# Minibinder design against a Flavobacteriaceae acyl-CoA thioesterase

Target, acyl-CoA thioesterase from Flavobacteriaceae: MEKFSIELSVRNYELDVQGIVNNSVYQNYLEHARHQFLHHHGVDFVEFAQNNILLVVKNIEINFKNSLISRDLFKVEVSAEKEGNLKVIFHQDIIRLSDNKLIVSAKVTGVAVKNGRPVAPDSIPQIAKLFTTVVTE

Starting minibinder: GPYEKYFSEEELRALAKAIKDMGSKAEDAFEEILKQDLSPGEKQIVEDLHDVAEVVGQFGDPEGALDFLYKLSEEDLEQLANIRSLLKGFISAQ

Predicted structure:
Amino acid sequence: MEKFSIELSVRNYELDVQGIVNNSVYQNYLEHARHQFLHHHGVDFVEFAQNNILLVVKNIEINFKNSLISRDLFKVEVSAEKEGNLKVIFHQDIIRLSDNKLIVSAKVTGVAVKNGRPVAPDSIPQIAKLFTTVVTE
Amino acid sequence: GPYEKYFSEEELRALAKAIKDMGSKAEDAFEEILKQDLSPGEKQIVEDLHDVAEVVGQFGDPEGALDFLYKLSEEDLEQLANIRSLLKGFISAQ
Repeated sequence: MEKFSIELSVRNYELDVQGIVNNSVYQNYLEHARHQFLHHHGVDFVEFAQNNILLVVKNIEINFKNSLISRDLFKVEVSAEKEGNLKVIFHQDIIRLSDNKLIVSAKVTGVAVKNGRPVAPDSIPQIAKLFTTVVTE
Repeated sequence: GPYEKYFSEEELRALAKAIKDMGSKAEDAFEEILKQDLSPGEKQIVEDLHDVAEVVGQFGDPEGALDFLYKLSEEDLEQLANIRSLLKGFISAQ
């Protein structure tokens, strides 16, 4: 099974004075990829808002392995799993397409909240779908 | 529900109140519990309680902790019951 990913390119305004992507920008790439991943799996953010459903980010761990520079093309991979009764864990890698070098390895922890209360993520059908890990031969 | 085999209503309400009232002290309290020699299941239920405390604190819902406790599976309730003495210490620190 191929992991979900999106392809992006570095934009000039994302570079710092050293000519490499500013560390804070990687969080933007990761967030955008999570949004696309959720949308791809049927999460309707308007419907979530209407039903007072949130995925609240609790923790972001980003391990910087290599830097992106001007004109680099890269992909951001996303997968999700449930942890415990409340957590959704997003596993994300950023990989440069030219040499398949790992740029960033990240773990993003969210908690499902409905009507201001913590709820099991798999009690929300659109979120429960994210946890189906299919191993195909 | 299945909680009645493991906890009285009074015990659950006391735990829920402690979780709600912990506020900024939650991190230190749960860190202390996690230092104990806990099984993986016991550790997981403690981490769940910590997550509940954070959400309840952030959103201010007075019923959120109790609601979570009422919905625990029998397996999770067994893990919670295994650490009853630690939980009583946690409640008493309030």

All structures were computed and all effects on binding were judged from those predictions, with nothing measured.

## The fourth helix and its neighbors

With p.Gln44Phe/p.Asp51Asn/p.Gly64Asn, predicted binding suffered badly against the starting design. The mutant could not be placed reliably on the target. Binder Asp51 had formed salt bridges with target Lys58 and Lys87, which a neutral asparagine cannot do. Binder Gln44 had rested against target Gly84, while binder Gly64 had grazed target Arg117 and Pro118. Either site may have lacked room for a larger residue.

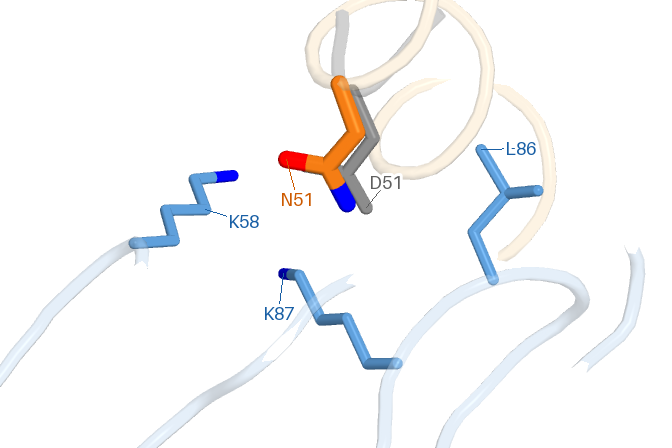
The p.Asp51Asn swap laid onto the earlier pose near target Lys58, Leu86 and Lys87, with the old side chain gray, the new one orange and target residues blue. These views use one predicted model apiece and draw its polar contacts as dashes; the text follows the consensus of the predictions, so the two can differ.

The consequence of p.Phe59Asn/p.Glu63Ser for predicted complex formation was a large loss. No dependable pose emerged. Binder Phe59, on the fourth helix, had covered target Leu54, Val56, Val113 and Gly116, whereas binder Glu63 had only brushed target Arg117. Putting a small polar amide over that hydrophobic patch was the likelier cause, although the swaps were not separated.

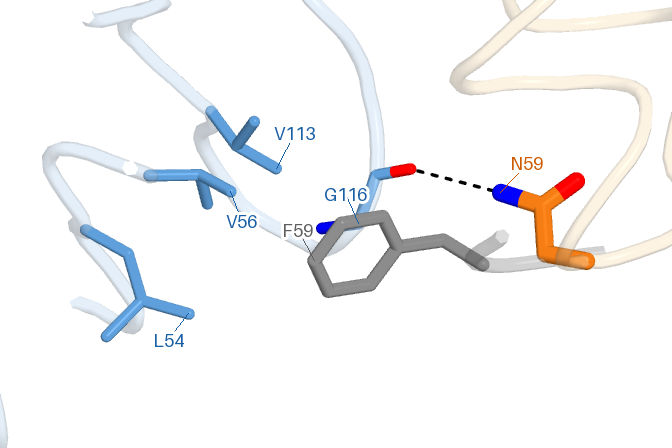
The p.Phe59Asn swap with target Leu54, Val56, Val113 and Gly116.

When p.Gln44Glu/p.Glu63Asp was introduced, predicted binding held roughly steady. Binder Glu44 kept the contact with target Gly84 and added a hydrogen bond to its backbone, and binder Asp63 stayed at the fringe of target Arg117. These conservative swaps brought no net benefit, so the starting design was kept.

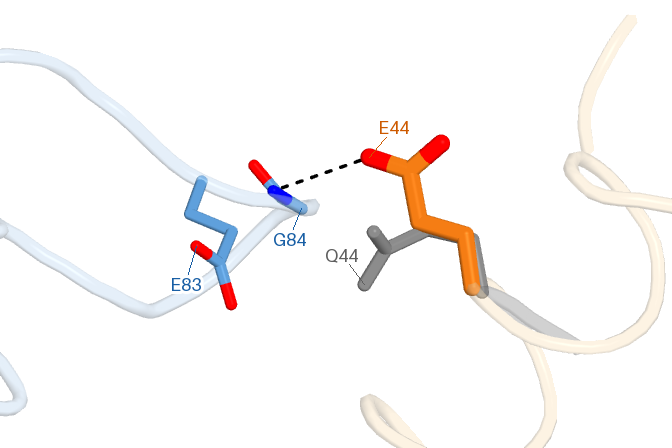
The p.Gln44Glu swap with target Glu83 and Gly84.

The swaps p.Gln44His/p.Asp51Glu/p.Val52Ile rendered the binder far less potent at binding in the prediction. Its position on the target became uncertain. Binder Glu51 preserved the charge that had paired with target Lys58 and Lys87, but on a longer side chain. Binder Ile52 added bulk where valine had met target Pro118, and binder His44 brought a ring to the site facing target Gly84. Crowding along the helix was one possible explanation.

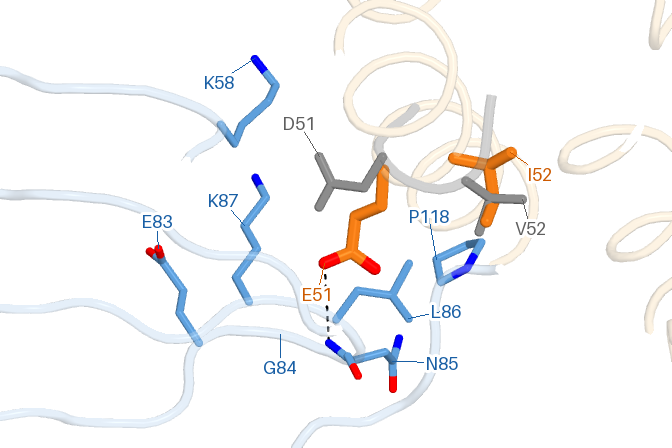
The p.Asp51Glu/p.Val52Ile swaps with target residues including Lys58, Leu86, Lys87 and Pro118.

## The periphery of the interface

In the presence of p.Asp67Leu/p.Leu72Ile, predicted binding appeared greatly diminished. The model settled on no trustworthy arrangement. Binder Asp67, on the fifth helix, had only skimmed target Arg117, as binder Leu72, in the following loop, had skimmed target Asn85. Removing an acid near an arginine may have mattered, but such faint contacts did not explain so large a loss.

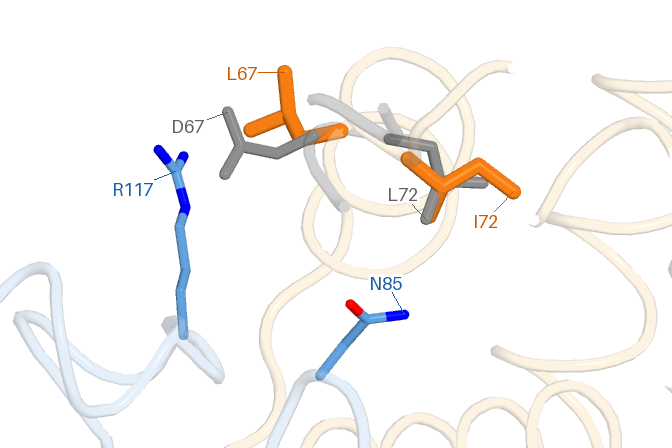
The p.Asp67Leu/p.Leu72Ile swaps with target Asn85 and Arg117.

Modeling suggested that, upon p.Gly1Asn/p.His50Ile, the binder gained a great deal of affinity. Neither position touched the target consistently before or after, so contacts offered no explanation. Binder residue 1 was the amino terminus, while residue 50 lay on the main binding helix, where isoleucine might have steadied the binder's own fold. Both swaps were carried forward in the best design so far.

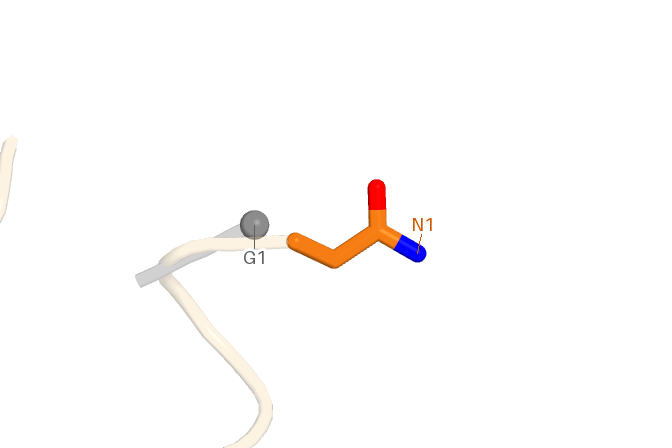
The p.Gly1Asn swap, with no target residue close enough to be drawn.

## The target's two loops and the strands beside them

As for p.Gln44Met/p.Glu54Gly/p.Phe68Trp, predicted binding fell far below that of the best design so far. Binder Gly54 gave up the salt bridge to target Lys58, and glycine also tends to destabilize helices. Binder Phe68 had nestled against target Asn85 and Leu86, but tryptophan only grazed target Leu86 and Pro118. Binder Met44 likewise made only faint contact with target Gly84 and Asn85. Binder Glu47 no longer sat near the like charge of target Glu83, but any relief was evidently outweighed.

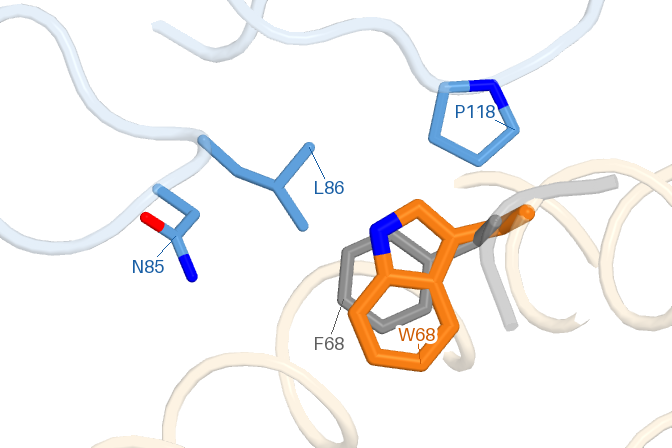
The p.Phe68Trp swap with target Asn85, Leu86 and Pro118.

For p.Phe59Met/p.Asp76Gly, the predicted consequence was a heavy loss of binding. The complex could not be modeled with confidence. Methionine kept binder position 59 hydrophobic, but lacked the broad ring that had spanned the patch around target Val56 and Val113. Glycine at binder position 76, on the sixth helix, removed the side chain that had hydrogen-bonded to target Asn85. Two separate anchors had probably been weakened at once.

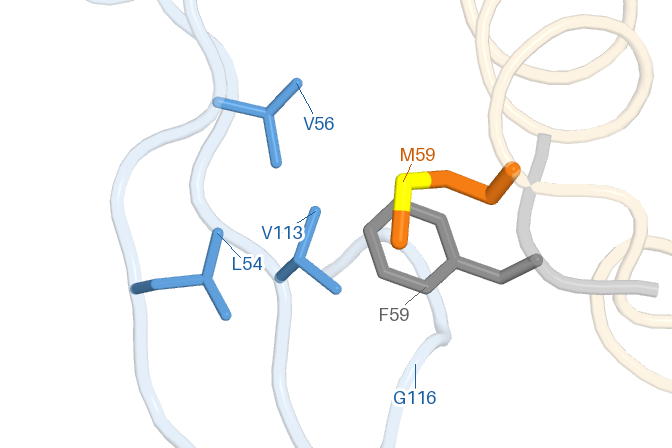
The p.Phe59Met swap with target Leu54, Val56, Val113 and Gly116.

When p.Gln44Arg/p.Phe59Met/p.Asp61Glu was introduced, predicted binding declined steeply. Binder Met59 still reached target Val113 and Gly116 but had let go of target Leu54 and Val56, and binder Arg44 made no lasting contact where glutamine had met target Gly84. In the loop after the fourth helix, binder Glu61 retained the salt bridge to target Arg117 and also touched target Gly116. With that charge pair intact, the lost packing seemed the more plausible cause.

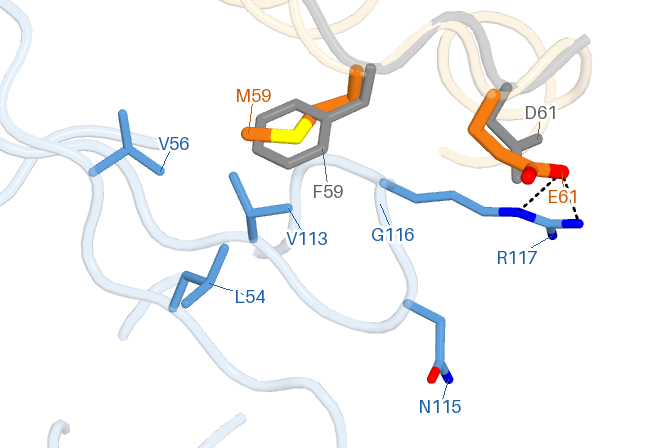
The p.Phe59Met/p.Asp61Glu swaps with target residues including Leu54, Val56, Val113, Gly116 and Arg117.

The pair p.Gln44Ser/p.Asp76Gln was predicted to leave the binder much less potent at binding. No credible pose was found. Both positions had faced the same target loop, with binder Gln44 against target Gly84 and binder Asp76 hydrogen-bonded to target Asn85. Serine may have been too short for the first contact, and glutamine, longer and uncharged, may have been a poor substitute in the second.

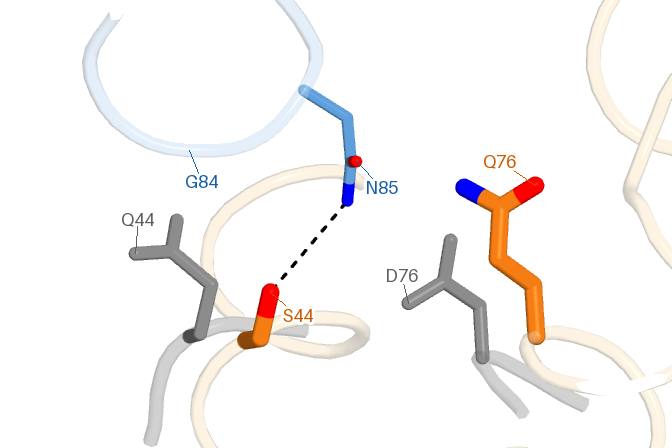
The p.Gln44Ser/p.Asp76Gln swaps with target Gly84 and Asn85.

In the presence of p.Ile45Leu/p.Val55Ile, predicted binding appeared enhanced. Binder Ile55 kept valine's contacts with target Val113 and Pro118 and extended to target Val111, suggesting that the extra carbon filled spare room over the strand. Binder Leu45 lost a marginal contact with target Asn85, though leucine's preference for helices may have contributed. Binder Asp51 also slipped away from target Leu86. Both swaps joined the best design so far.

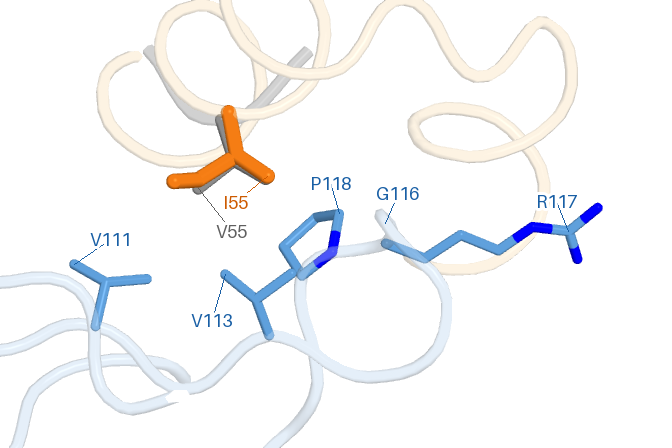
The p.Val55Ile swap with target residues including Val111, Val113 and Pro118.

Modeling suggested that, upon p.Asp51Val/p.Ser92Ala, the binder retained about the same affinity. Binder Val51 exchanged the salt bridges to target Lys58 and Lys87 for nonpolar contact with target Leu86 and Val111, while still lying against target Lys87. This looked like an even trade, and it indicated that an acid was not essential here. Binder position 92 stayed clear of the target, and binder Glu63 lost its contact with target Arg117. The mutant was not adopted.

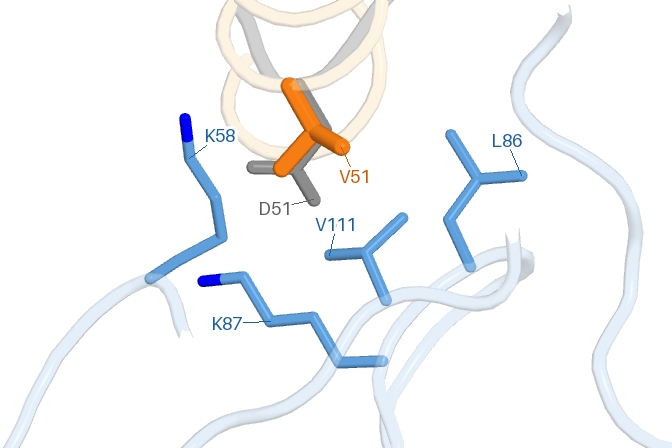
The p.Asp51Val swap with target Lys58, Leu86, Lys87 and Val111.

## Around target Arg117

With p.Glu63Asp/p.Asp67Glu/p.Phe68Met, predicted binding suffered severely. The mutant had no well-defined place on the target. In the best design so far, binder Glu63 and Asp67 both lay against target Arg117, and the swaps kept their charges while altering their reach. Since Asp63 had been tolerated in an earlier background, suspicion fell more on the longer Glu67 or on losing binder Phe68's ring from target Asn85 and Leu86.

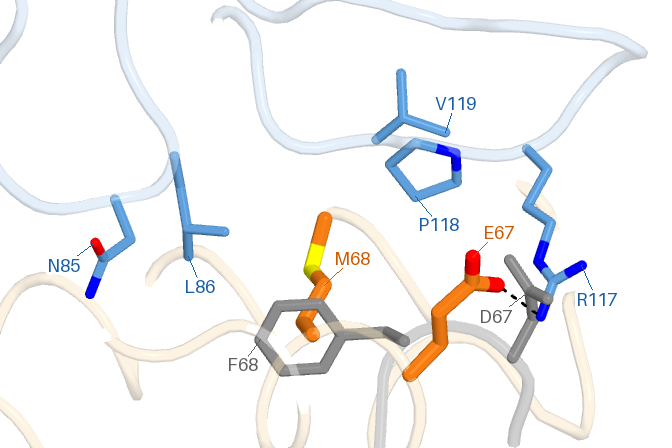
The p.Asp67Glu/p.Phe68Met swaps with target residues including Asn85, Leu86 and Arg117.

The computed effect of p.Ile55Tyr/p.Asp61Tyr on complex formation was a large loss. Again the pose was unreliable. Tyrosine was probably too big for the space that binder Ile55 had filled among target Val111, Val113 and Pro118. At binder position 61, it removed the charge needed for the salt bridge to target Arg117. Either swap could have been enough.

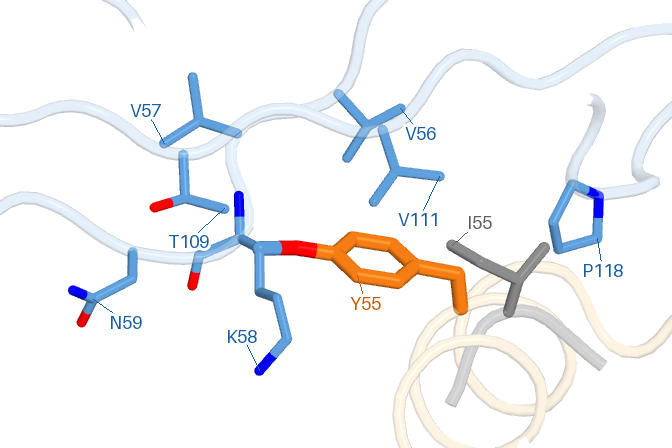
The p.Ile55Tyr swap with target residues including Val56, Lys58, Val111 and Pro118.

When p.Asp61Asn/p.Asp76Ser was introduced, predicted binding dropped sharply. Binder Asn61 touched target Gly116 but lost both the packing and the salt bridge with target Arg117. Because asparagine is about the size of aspartate, the missing charge was the likely reason for that shift. Binder Ser76 did not maintain the hydrogen bond to target Asn85, and binder Asp51 also lost its salt bridge to target Lys58.

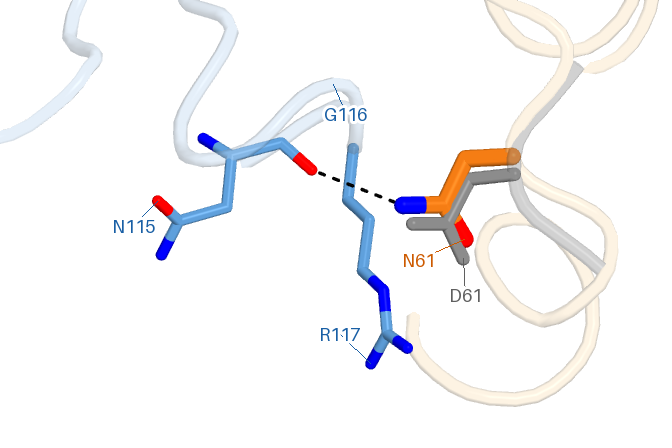
The p.Asp61Asn swap with target Asn115, Gly116 and Arg117.

## Around target Leu86 and Lys87

The combination p.Met22Lys/p.Asp51Val/p.Ala93Ser was predicted to render the binder more potent at binding. Binder Val51 again replaced aspartate's salt bridges with packing against target Leu86, Lys87 and Val111. Binder positions 22, on the second helix, and 93, in the tail, had no consistent target contact before or after. Elsewhere, binder Val52 lost touch with target Pro118, and binder Phe68 with target Asn85. Val51 had brought no gain alongside Ala92, so it could not take sole credit, and the contacts left the difference unexplained. All three swaps were carried forward.

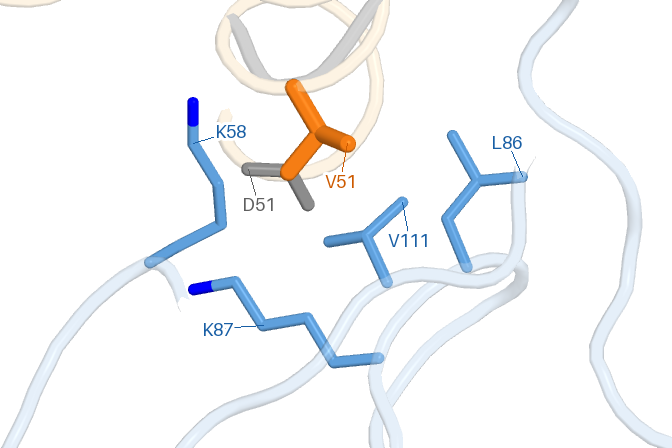
The p.Asp51Val swap with target Lys58, Leu86, Lys87 and Val111.

In the presence of p.Glu47Leu/p.Val51Trp, predicted binding appeared much weaker. The binder adopted a different pose. Binder Glu47 had by now been forming a salt bridge with target Lys87, whereas leucine lay against target Asn85 and Leu86. Binder Trp51 left target Lys87 and spread across target Lys58, Leu86, Val111 and Pro118. Its bulk may have displaced the helix just as the charge pair holding it was removed.

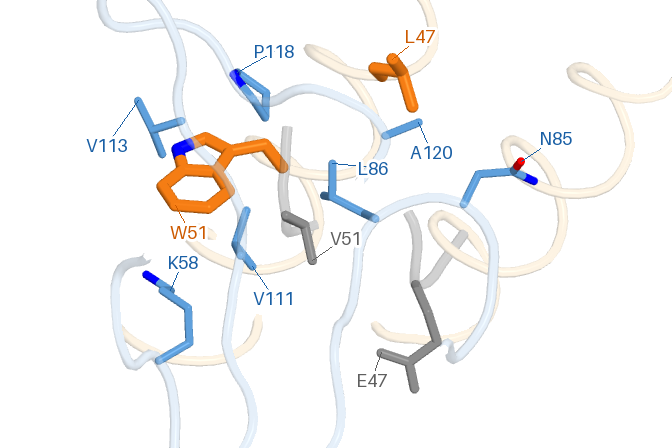
The p.Glu47Leu/p.Val51Trp swaps with target residues including Lys58, Asn85, Leu86, Val111 and Pro118.

## What the predictions favored

The best design overall carried p.Gly1Asn/p.Met22Lys/p.Ile45Leu/p.His50Ile/p.Asp51Val/p.Val55Ile/p.Ala93Ser. It was predicted to bind far better than the starting design, with a confidently modeled interface.

Final minibinder: NPYEKYFSEEELRALAKAIKDKGSKAEDAFEEILKQDLSPGEKQLVEDLIVVAEIVGQFGDPEGALDFLYKLSEEDLEQLANIRSLLKGFISSQ

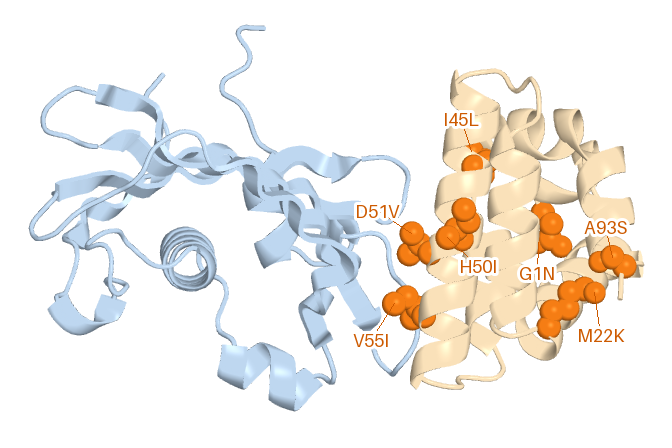
The whole final complex, with the target pale blue, the binder pale orange and side chains that differ from the start as orange spheres.

The predictions favored closely fitted hydrophobic side chains at the center. Binder Phe59 covered target Leu54, Val56, Val113 and Gly116, and binder Ile55 lay against target Val111, Val113 and Pro118. Binder Val51 and Phe68 met target Leu86, although aspartate also served at position 51.

Around this center, the favored design matched the target's basic residues with acids. Binder Glu47 paired with target Lys87, and binder Glu54 with target Lys58, which also hydrogen-bonded to binder Gln58. Binder Asp61 and Asp67 formed salt bridges with target Arg117, with binder Glu63 alongside. On the target's other loop, Asn85 made hydrogen bonds with binder Asp48 and Asp76, while Gly84 accommodated glutamine or glutamate at binder position 44.

Since every mutant combined swaps, the warnings for individual positions remained inferences. The predictions argued against large aromatics at binder positions 51 and 55, replacing Phe59 or Phe68, giving up Asp76, and removing the acids at 47, 54, 61 or 67. They favored modest changes in size within the interface, while leaving room for gains from residues that did not touch the target.